# Editing a minibinder against a YwqK family antitoxin

The starting design was a helical minibinder of 75 residues, modelled against the strands and neighbouring loops of its target, a YwqK family antitoxin from a Bacteroidota toxin-antitoxin system. Every structure and outcome described here was computed, and none was measured.

Target sequence: MQSVNRIIFFVLVLSFFQNGKAQDKVKTFYDSGNLKTEGIIKNGKRSSDWSYYFEDGNLRAIEKYRSGFIVQKKEYFESGELKVSVYMLNASNALQAYYYDREGRLIKSGLLNNDQQEIGEWLYYSDTGELIKTLKFKDGQIID

Starting binder sequence: MDIEKLKEKMKEIGKKYLNEEEFEFDLDQVDIIEDVIEDPGMTPEKAIKILYPDDPKNRAMRKELLEAVEELEKQ

Predicted structure:
């Protein structure tokens, strides 16, 4: 009985997916039952808004997707302050990333490839906003 | 600044410089412009400069977008 029910459920999920629905909603949960991740799959690819939550229910991150590509990402500290912003650049496959501390001060910025690995020149700042270091990356590896 | 007017200008200018496929991707930039402007240390001018890097492909469109920002800020 139990295995038959799981087979039926699995078939319904596959039929739903194979019946050409434009999009499917995705949710995952912590062991506590609280919502962890929520988003949309369209044509087998992440699409639209993907939301991530801390276990207490506070927003941890939002990603905006178009056909599997990140257009924008924002991440937050558990206390609610902006921690990371990522933006897709026009006419490029690169993403611009900015990292902030809890006081809203920029601590580093640079480019990411589509796998969110560091590329190009990254800039690091002091608590007073002074540029204190630059590093160059190729696909997540320091090269200078 | 009136963000809805900025978005309309971005669409207008984008249609002028971009083919249909390129414009579809540019609409994502229009969609997020308000969020970018609201980030720490951002202004409408900085947001356009970030999203539309100064390279040969973007140069003419970027200039027109920056002019539109300047004009809208006078209001």
């Amino acid at each position: 009985m139990q295995s038959v029910n799981r087979i039926i459920f699995f078939v319904l999920v596959l039929s739903f997916f194979q019946n050409g629905k434009a999009q499917d909603k995705v949710k995952t949960f912590y062991d506590s039952g609280n919502l962890k991740t929520e988003g949309i799959i369209k044509n087998g690819k992440r699409s639209s808004d993907w939301s991530y939550y801390f276990e207490d229910g506070n927003l941890r991150a939002i990603e905006k997707y178009r056909s599997g590509f990140i257009v924008q990402k924002k991440e937050y500290f558990e206390s609610g302050e902006l921690k990371v912003s990522v933006y897709m650049l026009n006419a490029s496959n690169a993403l611009q990333a900015y990292y902030y501390d809890r006081e809203g001060r920029l601590i580093k910025s640079g480019l990411l490839n589509n796998d969110q690995q560091e590329i190009g020149e990254w800039l690091y700042y002091s608590d007073t906003g002074e540029l204190i270091k630059t590093l160059k990356f190729k696909d997540g590896q320091i090269i200078d | 600044m009136d963000i809805e007017k900025l978005k309309e200008k971005m669409k207008e200018i984008g249609k002028k410089y971009l083919n249909e496929e390129e414009f579809e991707f540019d609409l994502d930039q229009v969609d997020i412009i308000e969020d970018v402007i609201e980030d720490p240390g951002m202004t409408p001018e900085k947001a356009i400069k970030i999203l539309y890097p100064d390279d040969p492909k973007n140069r003419a469109m970027r200039k027109e977008l920056l002019e539109a920002v300047e004009e809208l800020e006078k209001q």

Helix 2 of the binder lay across the strands, with D28 forming a salt bridge to target R66 and V36 resting on target Y87. In the following loop, D39 paired with target K74. Helix 3 met target Y87, Q96 and Y98, while the next loop and helix 4 reached the target loop containing L89, N90 and A91.

Each step edited the best design so far, called the template, and was judged against it. Edited residues always belong to the binder.

## 1. D35->V

The edit D35->V, in helix 2, sharply decreased predicted affinity. D35 had rested against target K74, and the variant could not be placed reliably on the target. Valine is nonpolar and branches next to the backbone, so it probably suited neither the charged neighbour nor the helix. The starting design remained the template.

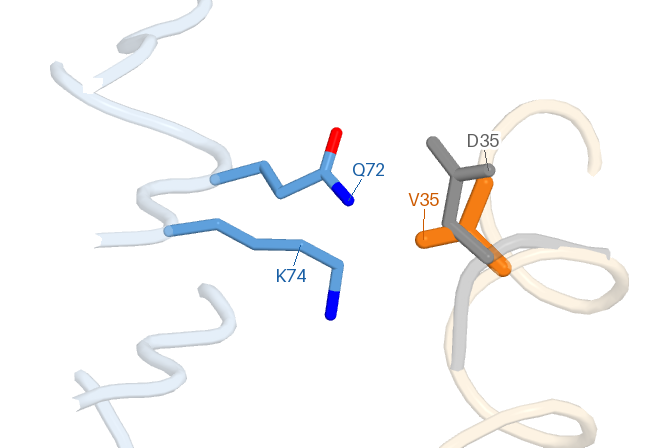
D35->V beside target Q72 and K74, with the old side chain in gray, the new one in orange and target residues in blue. Throughout, dashed lines are the polar contacts of just the one model drawn; some don't hold up in repeat predictions, and the text doesn't count them.

## 2. I32->S and M42->I

Together, I32->S in helix 2 and M42->I in the following loop were predicted to destabilize the complex greatly. I32 had touched target K64, V71 and Q72, and M42 had lain against target Y98. No dependable binding arrangement emerged. Lost nonpolar surface at 32 or altered shape at 42 could have been responsible, and both edits were dropped.

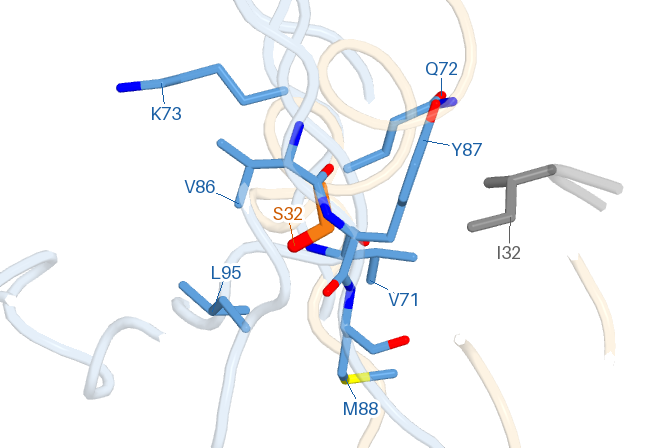
I32->S, with the variant laid onto the template's pose, among target V71, Q72, K73, V86, Y87, M88 and L95.

## 3. I50->G

Predicted affinity decreased with I50->G in helix 3. Isoleucine had covered target Q96 and Y98, and without it the binder's position was uncertain. Glycine offers no side chain for packing and tends to loosen helices, either of which could explain the loss. I50 stayed.

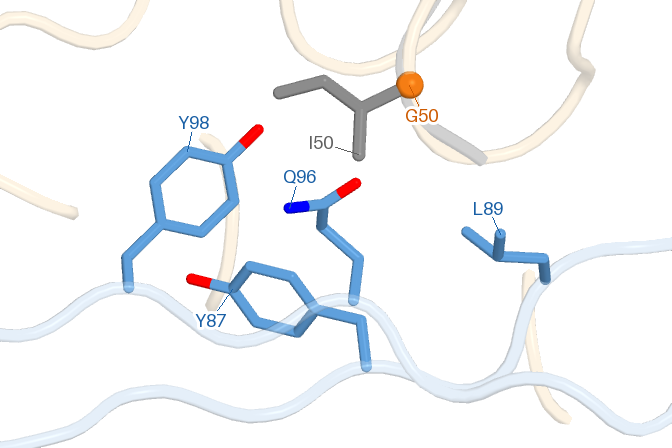
I50->G, superimposed on the template's pose, near target Y87, L89, Q96 and Y98.

## 4. Q29->Y and L51->M

Combining Q29->Y in helix 2 with L51->M in helix 3 decreased predicted affinity. Q29 had hydrogen-bonded to the backbone of target M88, while L51 had leaned on target Y87 and made a backbone-to-backbone hydrogen bond with target N90. The new contacts could not be established. Tyrosine may have been too bulky to replace the amide, or methionine too flexible to replace leucine. Neither was kept.

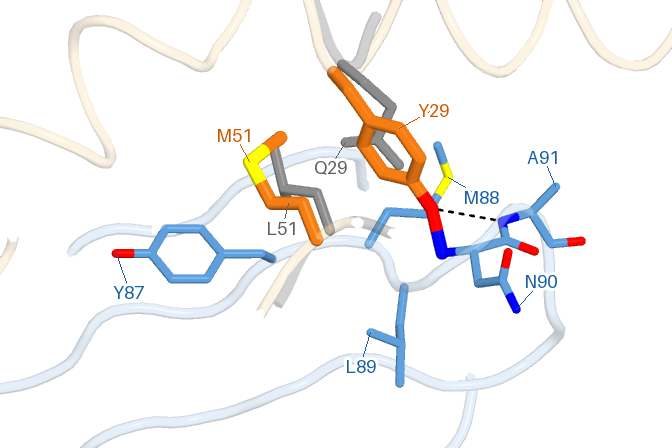
Q29->Y and L51->M along the target stretch from Y87 to A91.

## 5. N58->A

In helix 4, N58->A was predicted to destabilize the complex. Asparagine had hydrogen-bonded to target N90, whereas alanine, lacking a polar side chain, found no lasting partner. Binder K57 also left target A91. Binder D35 gained packing and a hydrogen bond with target Q72, but apparently this did not compensate, and the template stood.

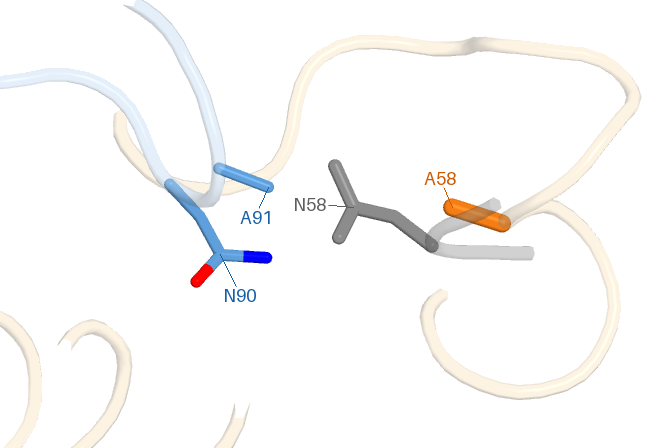
N58->A next to target N90 and A91.

## 6. D28->Y and I32->W

The helix 2 edits D28->Y and I32->W left predicted affinity about the same. Y28 still lay against target R66 but lacked aspartate's salt bridge and its contact with target V71. W32 retained target K64 and V71 while losing Q72. Binder D35 traded packing against target K74 for a backbone hydrogen bond, and binder K57 lost target A91.

This region appeared to have room for large rings, although opposing effects of the edits may have cancelled. The template was unchanged.

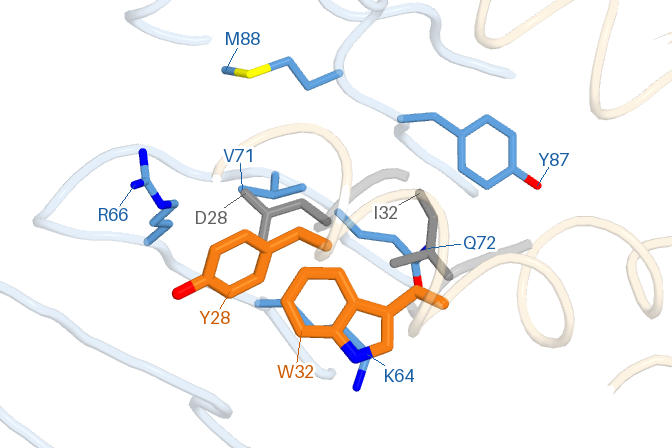
D28->Y and I32->W with target K64, R66, V71, Q72, Y87 and M88.

## 7. Y52->N

A large decrease in predicted affinity followed Y52->N, in the loop after helix 3. Tyrosine had rested on target N90, and the variant had no well-defined placement. A small amide probably could not supply the broad packing surface of the ring, so Y52 was retained.

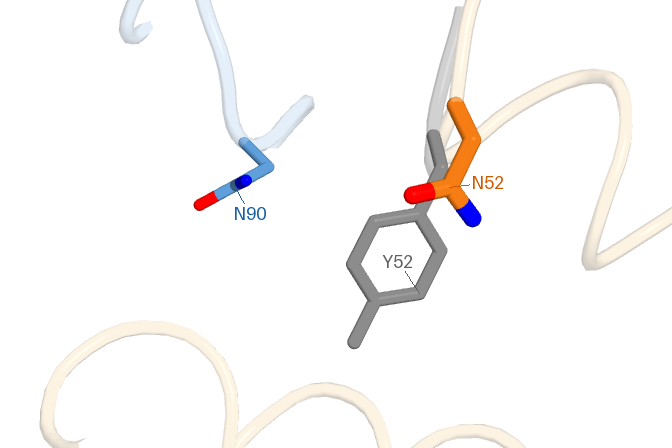
Y52->N beside target N90.

## 8. D39->N

The loop edit D39->N was predicted to destabilize the complex severely. D39 had formed a salt bridge with target K74, hydrogen-bonded to target S85 and Y87, and touched target L82. The variant gave no trustworthy model of the complex and was set aside. Because asparagine has nearly the same size and shape, the negative charge was probably what mattered.

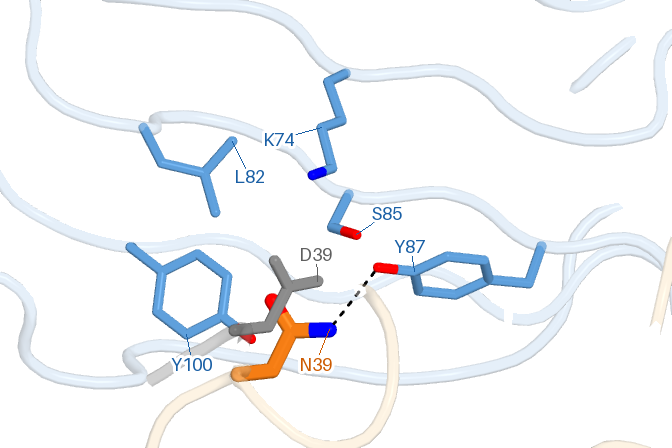
D39->N among target K74, L82, S85, Y87 and Y100.

## 9. F25->I

With F25->I in helix 2, predicted affinity increased. Both the old and new side chains only grazed target R66 and M88, so the contacts did not explain the gain. The I25 variant became the template.

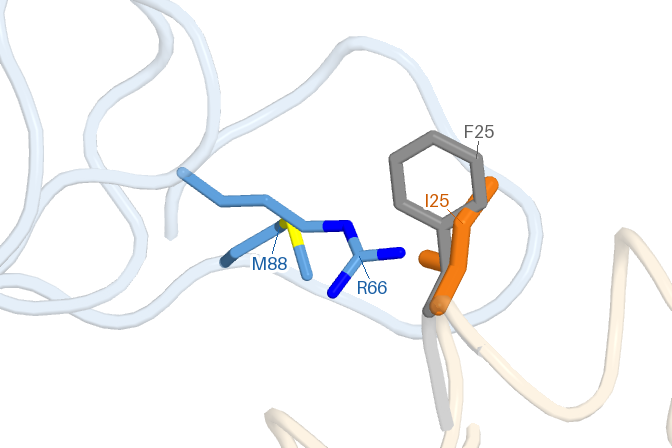
F25->I near target R66 and M88.

## 10. D35->S

The helix 2 edit D35->S was predicted to stabilize the complex. In the current template, D35 had packed against target Q72 and K74, hydrogen-bonding to Q72 and, through its own backbone, to K74. Serine kept those bonds without the packing. Elsewhere, binder D28 gained contact with target M88, and binder K57 lost target A91.

Taken with the valine of step 1, this suggested that the site favored a small polar group and did not need a charge. S35 was carried forward.

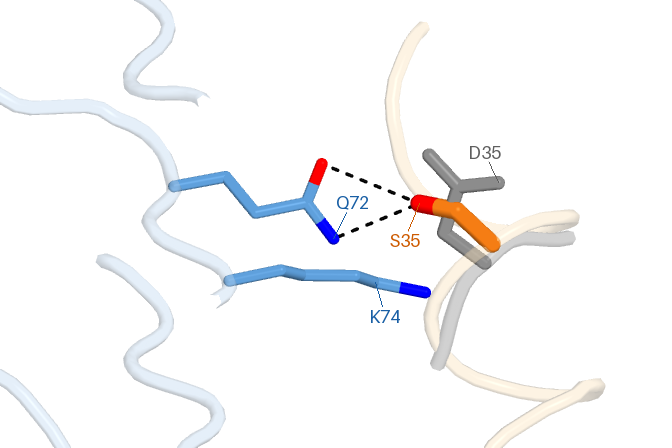
D35->S beside target Q72 and K74.

## 11. V36->I

Predicted affinity decreased steeply with V36->I in helix 2. Isoleucine sat on target Y87 as valine had, but binder L51 lost its contact with that tyrosine. The extra carbon may have crowded a closely fitted site, showing how a conservative edit can disturb a neighbour. The template kept V36.

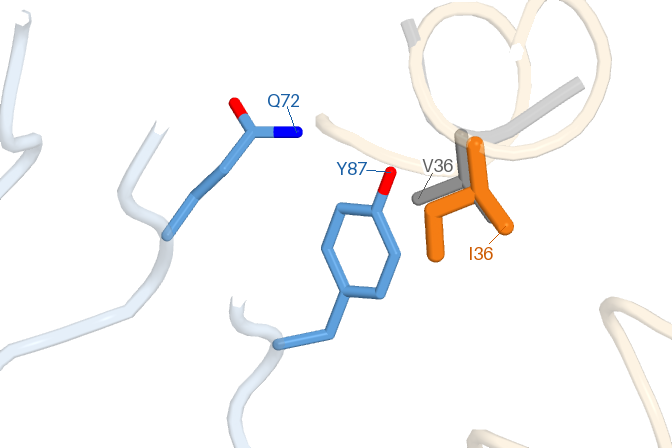
V36->I with target Q72 and Y87.

## 12. I32->T and D55->Y

Pairing I32->T in helix 2 with D55->Y in the loop before helix 4 increased predicted affinity. Threonine gave up isoleucine's contacts with target K64 and V71, hydrogen-bonded to target Q72, and packed against Q72 and Y87. Y55 reached target A91, whereas D55 had lacked a consistent partner.

The surrounding interface also shifted. The backbone of binder S35 bonded to target Y87, and binder K57 and N58 settled against target A91 and N90, respectively. Binder D28, Q29 and P40 lost their respective packing with target M88, N90 and L82. This step alone could not divide the credit, and both edits entered the template.

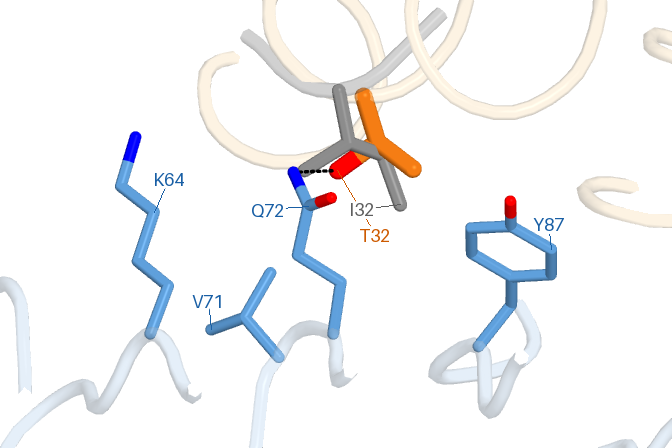
I32->T among target K64, V71, Q72 and Y87.

## 13. Y55->D

The loop reversion Y55->D decreased predicted affinity. Aspartate did not maintain tyrosine's contact with target A91, and binder N58 no longer packed against target N90. Since T32 was still present, the comparison isolated a contribution from Y55, plausibly from its ring covering the alanine. The separate effect of T32 remained unknown, and Y55 stayed.

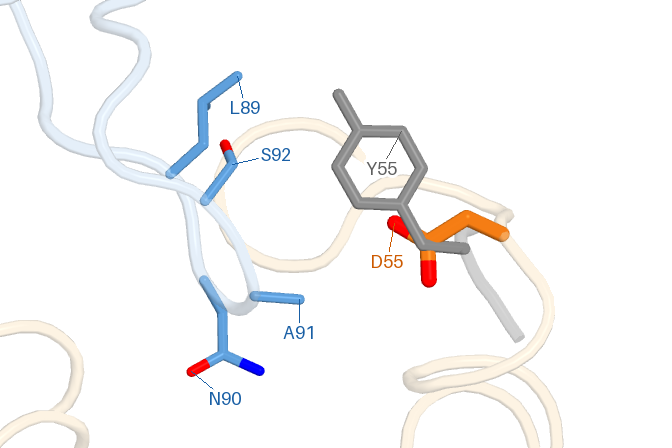
Y55->D beside target L89, N90, A91 and S92.

## 14. Y52->D

In the same loop, Y52->D was predicted to destabilize the complex greatly. With the tyrosine that had lain against target N90 gone, the binder could not be positioned with confidence, and the edit was discarded. Neutral asparagine had also fared badly in step 7, so loss of the ring was a likelier cause than added charge.

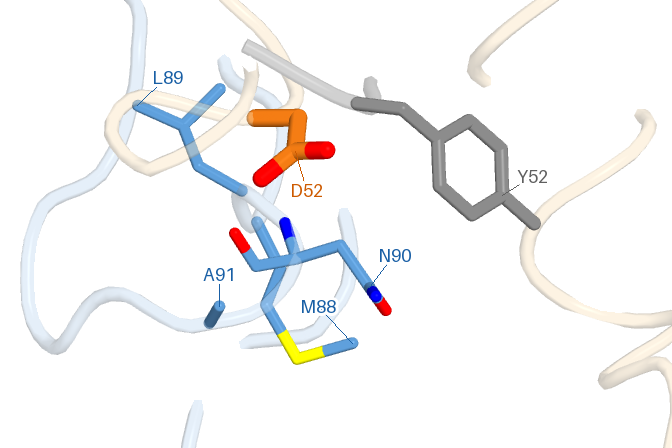
Y52->D, overlaid on the template's pose, with target M88, L89, N90 and A91.

## 15. D28->E

No appreciable change in predicted affinity came from D28->E in helix 2. Glutamate preserved the salt bridge to target R66 and the packing with R66 and V71, and it also formed a salt bridge with target K64. The cost of ordering a longer side chain may have offset that attraction. D28 remained.

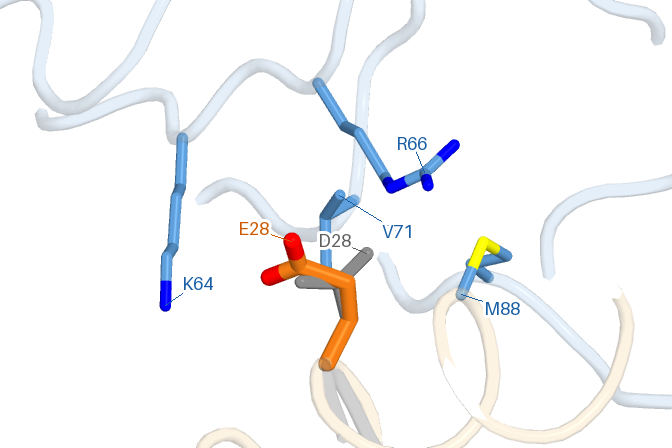
D28->E with target K64, R66, V71 and M88.

## 16. N58->T

The helix 4 edit N58->T decreased predicted affinity. Asparagine had packed against target N90 and hydrogen-bonded to its backbone, but threonine merely brushed N90 and A91. As in step 5, binder K57 lost target A91. The position seemed to need the reach of the amide as well as its polarity, and N58 was kept.

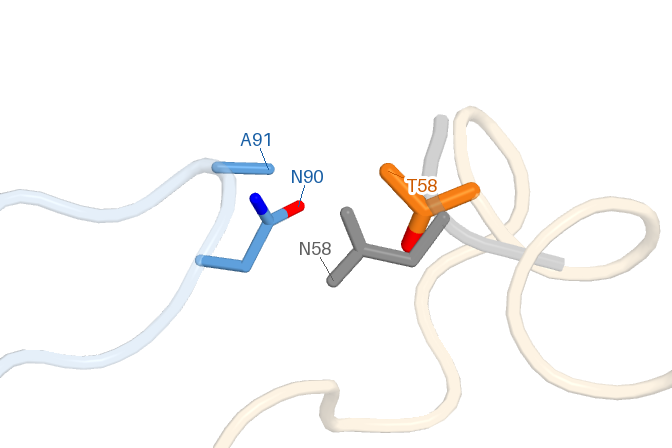
N58->T next to target N90 and A91.

## The final design and what the target favors

The best design was the template established in step 12. It carried F25->I, I32->T, D35->S and D55->Y, and its predicted affinity was far higher than that of the starting design, with a confidently modelled interface.

Final binder sequence: MDIEKLKEKMKEIGKKYLNEEEFEIDLDQVDTIESVIEDPGMTPEKAIKILYPDYPKNRAMRKELLEAVEELEKQ

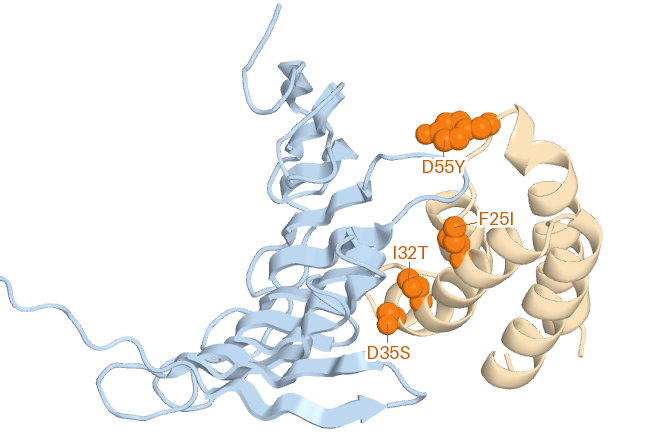
The whole final complex, with the target in pale blue, the binder in pale orange and side chains that differ from the start as orange spheres.

Along the target's strands, the predictions favor a carboxylate at binder position 39, facing target K74, S85 and Y87, and closely fitted nonpolar residues, V36 and L51, on target Y87. They also favor a nonpolar side chain such as I50 over target Q96 and Y98. Near target Q72, a small polar residue suits position 35, and threonine fits at 32, although its own benefit was not isolated. Position 28, beside target R66, appears more tolerant.

At the target loop around N90 and A91, the predictions favor aromatic rings at binder positions 52 and 55 and a hydrogen-bonding asparagine at 58. Isoleucine is preferred to phenylalanine at 25, for reasons the contacts leave open. The changes they argue against are neutralizing D39, enlarging V36, placing valine at 35, and stripping away the packing or hydrogen-bonding groups at 50, 52, 55 and 58.